User: The target is a VOC domain-containing protein.

Target sequence: MEITASAISLNVDDVTTSAEFVKQHFGFKEEMSAEGFVSLSRPDAGFNLIFLQTGLKSFKPAHLRGHRADGLLVVFVVDDIDREYIRLQSEGVTITTPIETEPWNERFFQVTDPNGVVLQLVQWISEQVSS

Starting binder: GARRARRELQRRLDAAPPGLRAIQERLVRSMDLFRASGVEAEEATVNFYEALTDDEKATIAEVPRLYLIGVNSDVEIIQVFHEGGRSEEVSVRA

Folding the sequences together gives this model.
């Protein structure tokens, strides 16, 4: 199989609001848009984020047409979540889960956009060096 | 068919100036993703152009219109025909 384009498509009630959120706060660039559709990218994400208007008649499978995307996390592994946490707070972003550490050495936090899309930032704990 | 048309598109991209080639490749991927969404809208290619940075727009302005697809007022669409009579891209010839 050869993949030439990839995306994650999320149904949201207000496409413009989710698109603006990832542009302003996560450095995404708009690639293409139409009524009820926005596709965005950034060079280091490896996929496009697509926001689709809930209720599009063309959406398949039909039983999900009116459903907002939920139970999904958009996850980024980054170099410094403490810096990003402070920055996102200063930009007025809603913090859903403050910085926590999991038993498997994941430091993470979660934010939520105005449509309820959850984004998670992760920094793996490096082994401490004794001094 | 599709394999031949893909090779012809790749040959055009290989011959394009580096900056224009990158923009053209992004347009092709964006059109594929847009078509896969099932949304029917005529403004997608115009909105792709409008979302470009000023530097990217300047890159387009330095080359013949032939390399732009779907921009309404100043851009020619290039049509690529596959063996077997199918078309995946549209070009407007003067």

The structures here are computed models, so every effect on binding is a prediction, not a measurement.

The binder's F34, in helix 2, rests against the target's M32, A34 and F37. Is this binder improved by F34G?

Advisor: It appears not; predicted binding worsens. Glycine only grazes target M32 and F37. Binder V39 picks up target A34, but hydrogen bonds to target S58 and S33 go, as does a contact with E30. The ring probably fills a hydrophobic patch that glycine leaves exposed.

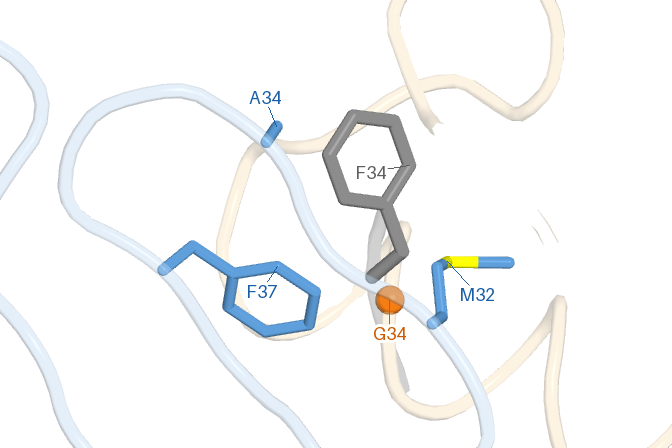
F34G beside target M32, A34 and F37, with the old side chain in gray, the new in orange and target residues in blue. Each close-up shows one of several predicted models, with close polar atoms joined by dashes; the discussion ignores those that don't recur across predictions.

User: Binder F48, in strand 1, lies against target M32. True or false: the F48N design binds less tightly than the baseline, still the starting binder.

Advisor: True, it is predicted to bind far less tightly, and no reliable bound arrangement emerges. A small polar amide is probably a poor substitute for an aromatic ring beside methionine's greasy side chain.

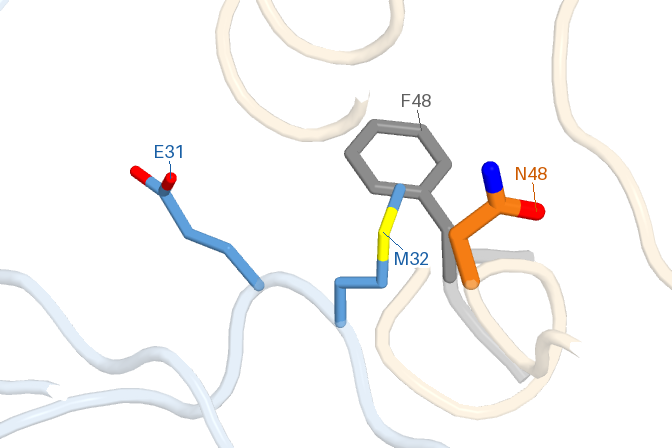
F48N with target E31 and M32.

User: Binder R26, in helix 2, forms a salt bridge with target E31 and sits near the like charge of target K29. Does R26Y make this a better binder?

Advisor: No, a far worse one in the predictions, with its placement on the target uncertain. Tyrosine removes any repulsion from K29, but a neutral, bulky ring may suit the acidic E31 much less than a flexible, positive side chain.

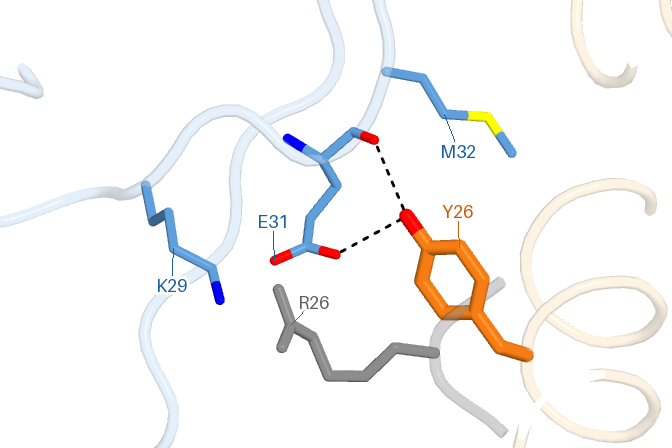
R26Y with target K29, E31 and M32.

User: Binder G84 lies in a loop and has no consistent target contact. Hypothetically, would G84D make binding worse or better?

Advisor: Neither, as modelled. Aspartate also finds no lasting partner, which suggests this loop has little say in the interface. The baseline keeps glycine.

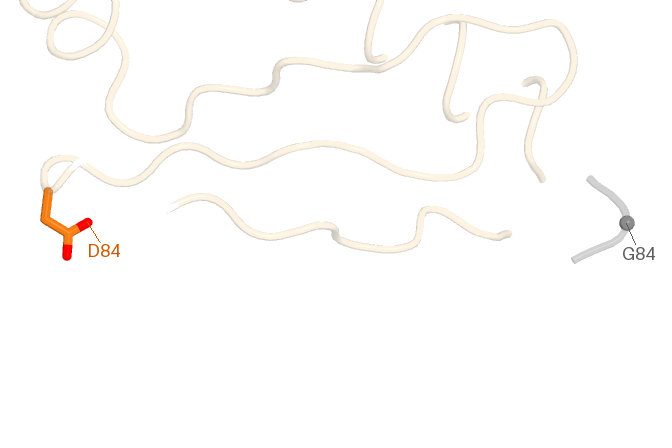
G84D, with the old binder laid onto the new pose and no target residue near enough to draw.

User: Binder V39, in a loop, lightly brushes target A34, E35, F37, L52, L56 and S58. Is the binder improved by V39T?

Advisor: It appears not; predicted binding worsens sharply, and the complex has no dependable arrangement. Threonine is about valine's size but trades a methyl for a hydroxyl, which may be costly to shield from water in these largely nonpolar surroundings.

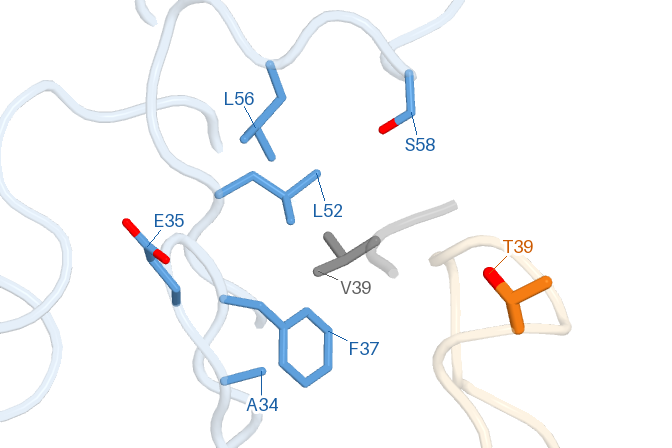
V39T laid onto the earlier design's pose, with target A34, E35, F37, L52, L56 and S58.

User: Binder A51, in a loop, touches target E30. True or false: the A51P design binds less tightly than the baseline.

Advisor: False; it is predicted to bind more tightly, and becomes the baseline. Proline itself keeps no regular target contact. Binder R29 and S37 now reach target T4 and L52 respectively, and binder S30 trades its contact with target M32 for a hydrogen bond to E31. Binder R26 loses its salt bridge, and binder E43 leaves target A34. Proline restricts the backbone, so it may help by stiffening the loop and adjusting how the binder sits.

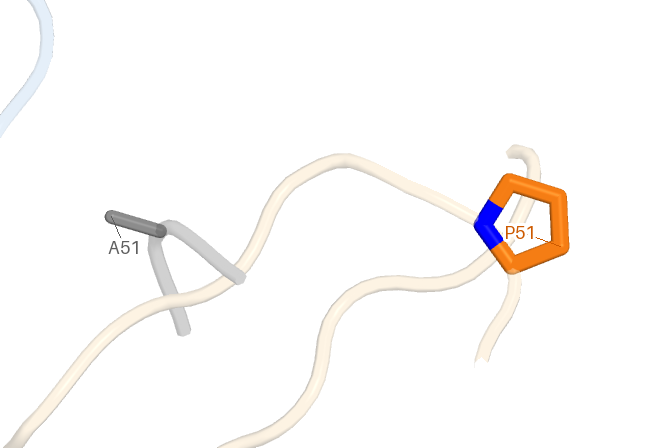
A51P, with the old binder laid onto the new pose and no target residue near enough to draw.

User: Binder S30, in helix 2, now hydrogen-bonds to target E31. Does S30N make this a better binder?

Advisor: No, a worse one by prediction. Asparagine keeps that bond and touches target M32. Binder R26 regains its salt bridge and binder N47 bonds to the backbone of target E30, while binder R29 leaves target T4. These contacts don't readily explain the decline.

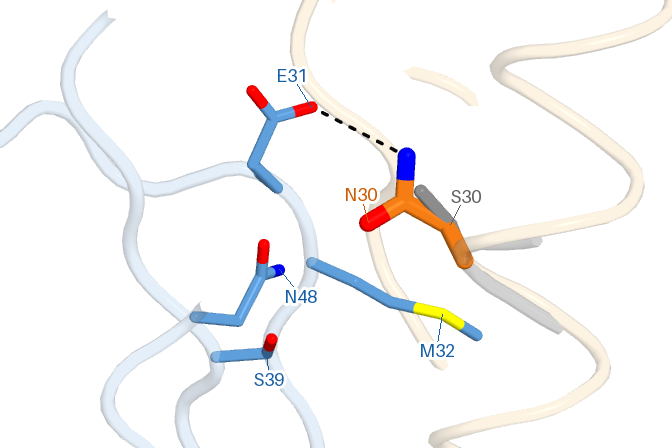
S30N with target E31, M32, S39 and N48.

User: Binder R12, in helix 1, has no persistent contact with the target. Would R12L make binding worse or better?

Advisor: Much worse, in the predictions. Leucine also stays off the target, and a new hydrogen bond from binder N47 to the backbone of target E30 doesn't account for the drop. Arginine might support the binder's own fold, but that is conjecture.

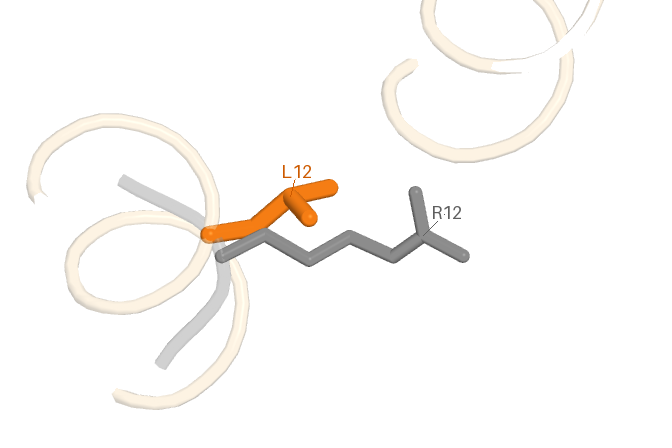
R12L, with no target residue close enough to show.

User: Binder R29, in helix 2, leans on target T4 and A5. Is the binder improved by R29W?

Advisor: It appears not; computed binding worsens. Tryptophan keeps both contacts and extends to target S6 and N48. Binder N47 gains a bond to the backbone of target E30, but binder S30 loses its bond to target E31. The rigid ring may disturb the helix's fit despite touching more of the target.

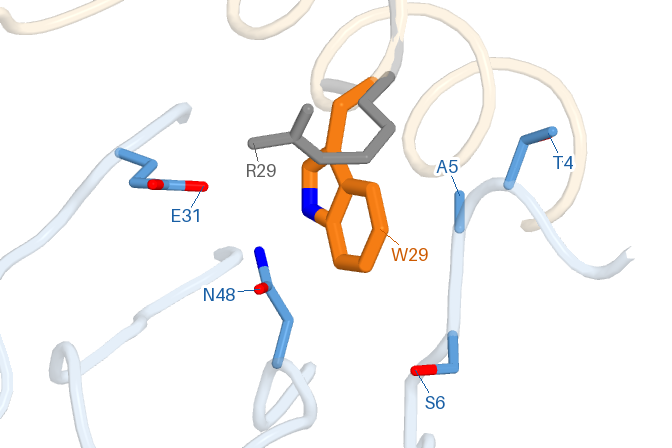
R29W with target T4, A5, S6, E31 and N48.

User: Binder G38, in the loop after helix 2, hydrogen-bonds through its backbone to target S58. True or false: the G38Y design binds less tightly than the baseline.

Advisor: True, it is expected to bind far less tightly, with no trustworthy docked position. Glycine allows turns that other residues resist, so tyrosine may distort the loop or simply lack room.

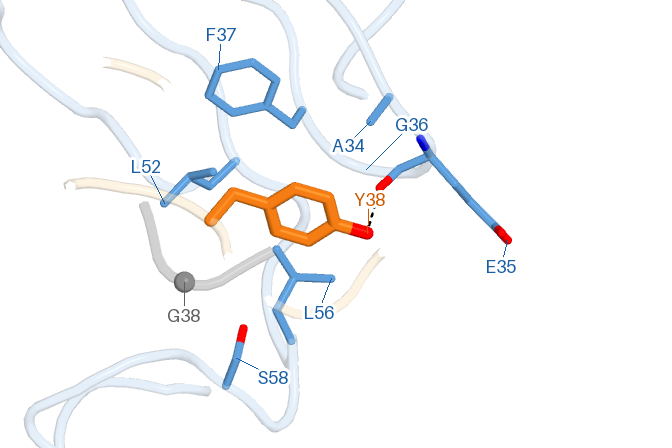
G38Y with target A34, E35, G36, F37, L52, L56 and S58.

User: In the baseline, binder V46 in strand 1 nestles against target M32. Does V46Y make this a better binder?

Advisor: No, it is modelled as far worse. Tyrosine only skims M32, and binder R29 loses touch with target T4. The ring is probably too large to settle where compact valine fits.

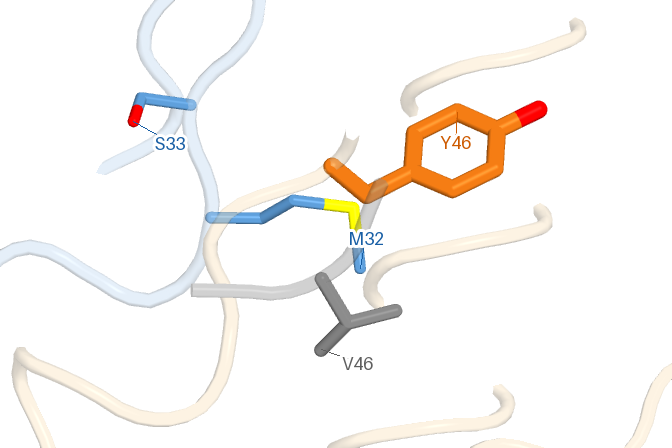
V46Y with target M32 and S33, the old binder laid onto the new pose.

User: Binder Y49, in a loop, lies against target K29 and E30 and hydrogen-bonds to the E30 backbone. Hypothetically, would Y49D make binding worse or better?

Advisor: Neither better nor worse, by prediction. Aspartate gives up the E30 contacts but stays against K29 and forms a salt bridge with it, while binder N47 comes to rest on target E30. The gains plausibly offset the losses. The baseline keeps tyrosine.

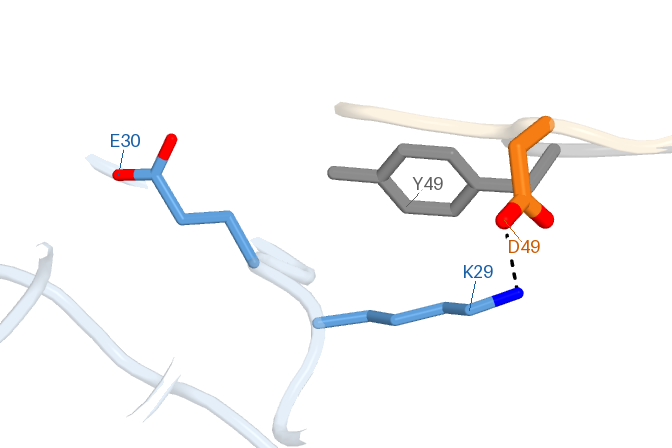
Y49D with target K29 and E30.

User: Back to binder V46 and its contact with target M32: is the binder improved by V46D?

Advisor: It appears not; predicted binding falls steeply, and no convincing complex forms. Aspartate would put a charge against methionine and is poorly suited to strands. Together with V46Y, this suggests the position needs both modest size and nonpolar character.

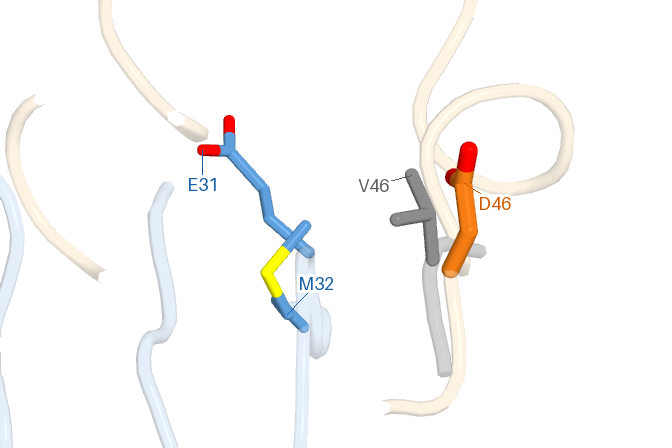
V46D with target E31 and M32.

User: Binder Q79, in strand 2, has no regular target contact. True or false: the Q79L design binds less tightly than the baseline.

Advisor: False; it is predicted to bind more tightly, so the baseline becomes A51P+Q79L. Leucine doesn't engage the target either. Binder R26 now rests on target E31 and binder S30 on target M32, while binder Y49 stops leaning on target E30 but keeps its hydrogen bond. The benefit seems indirect, perhaps from firmer packing within the binder.

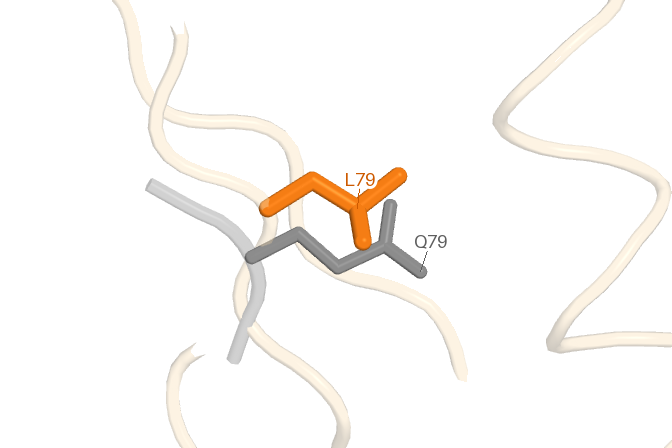
Q79L, with no target residue close enough to show.

User: Binder L33, in helix 2, sits against target A5, A7 and N48. Does L33H make this a better binder?

Advisor: No, predicted binding is about the same. Histidine contacts target I50 instead, and binder R29 leaves target T4. One set of contacts seems to stand in for another. Leucine stays in the baseline.

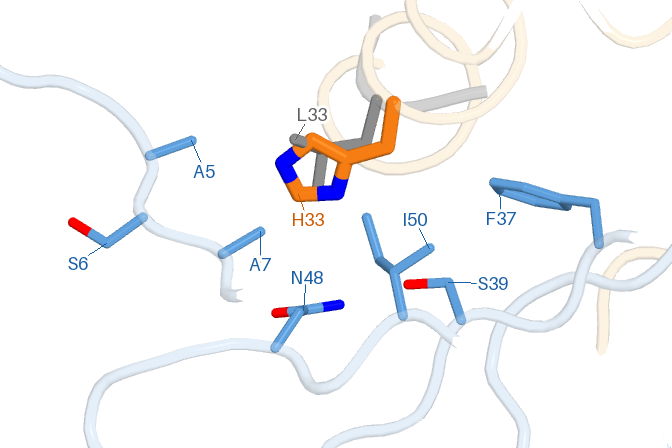
L33H with target A5, S6, A7, F37, S39, N48 and I50.

User: Binder T45, in strand 1, shares a backbone-to-backbone hydrogen bond with target S33. Would T45W make binding worse or better?

Advisor: Far worse, as computed. The backbone bond survives and binder P51 meets target E31, but binder Y49 loses both its contact with target K29 and its bond to the E30 backbone. Replacing a small, strand-favoring residue with a bulky one may shift the strand and the loop beyond it.

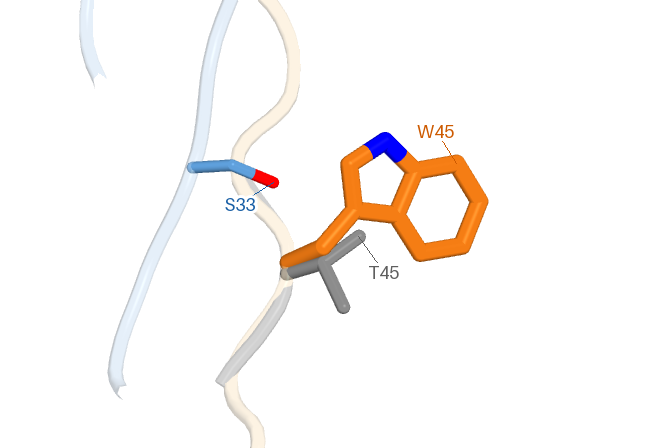
T45W with target S33.

User: Binder R26 currently rests against target E31. Is the binder improved by R26K?

Advisor: It appears not; predicted binding hardly changes. Lysine keeps the E31 contact, though binder S30 slips off target M32. Unlike the tyrosine tried in the starting binder, lysine preserves a long, flexible, positive side chain, which may be what matters here. The baseline retains arginine.

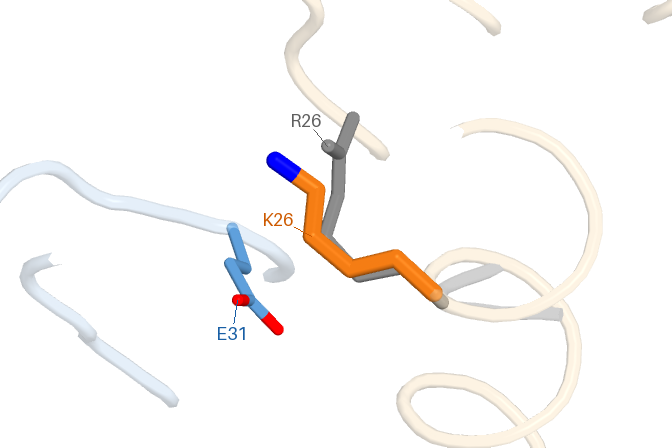
R26K with target E31.

User: Binder S30 now both hydrogen-bonds to target E31 and touches target M32. True or false: the S30Q design binds less tightly than the baseline.

Advisor: False; modelled binding is roughly equal, and serine stays. Glutamine lies against E31 and M32 and bonds to target S39 and N48 instead, while binder R26 turns its E31 contact into a salt bridge. Since the shorter asparagine fares worse on an earlier baseline, bulk alone is unlikely to be the issue; glutamine's reach may let it find compensating partners.

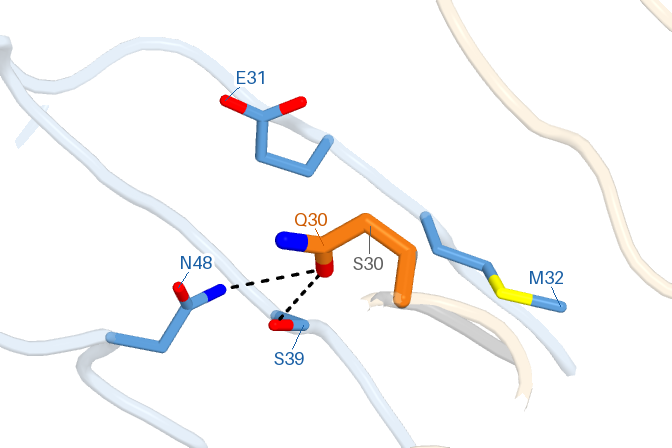
S30Q with target E31, M32, S39 and N48.

User: Which design comes out best overall, and what does this target want from a binder?

Advisor: The best is A51P+Q79L, with a confidently modelled interface and far better predicted binding than the starting binder.

Its sequence is: GARRARRELQRRLDAAPPGLRAIQERLVRSMDLFRASGVEAEEATVNFYEPLTDDEKATIAEVPRLYLIGVNSDVEIILVFHEGGRSEEVSVRA

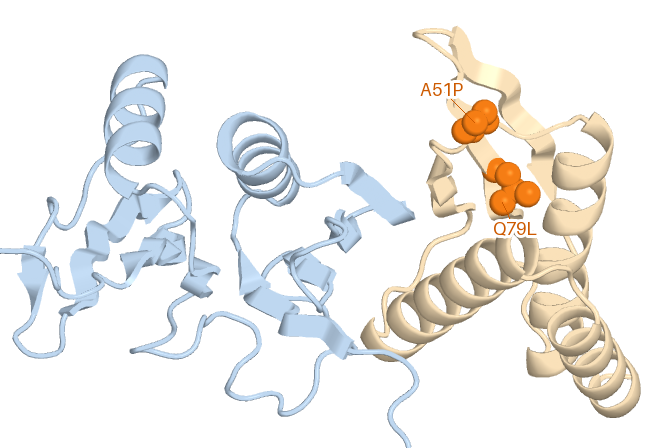
The whole final complex, with the target in pale blue, the binder in pale orange and the A51P and Q79L side chains as orange spheres.

The predictions favor nonpolar cover for the target's M32, A34 and F37: an aromatic ring at binder position 34 and compact hydrophobic side chains at 39 and 46. Phenylalanine at binder position 48 is also strongly preferred to asparagine in the starting design. Alongside, binder T45 and N47 pair backbone to backbone with target S33 and E31, and binder G38 bonds to target S58. Threonine at 45 and glycine at 38 both fare far better than the large aromatics tried there.

The binder's other contacts allow more choice in the models. Position 26 accepts arginine or lysine beside target E31, 30 accepts serine or glutamine but fares worse with asparagine, 33 takes leucine or histidine, and 49 takes tyrosine or aspartate beside target K29.

The predictions argue against stripping the hydrophobic contacts or making them polar, and against large aromatics at binder positions 26, 29, 38, 45 and 46. They also favor attention to residues without lasting target contacts: keeping the binder's R12, and placing proline at 51 and leucine at 79, where they probably help shape the binder that presents the interface.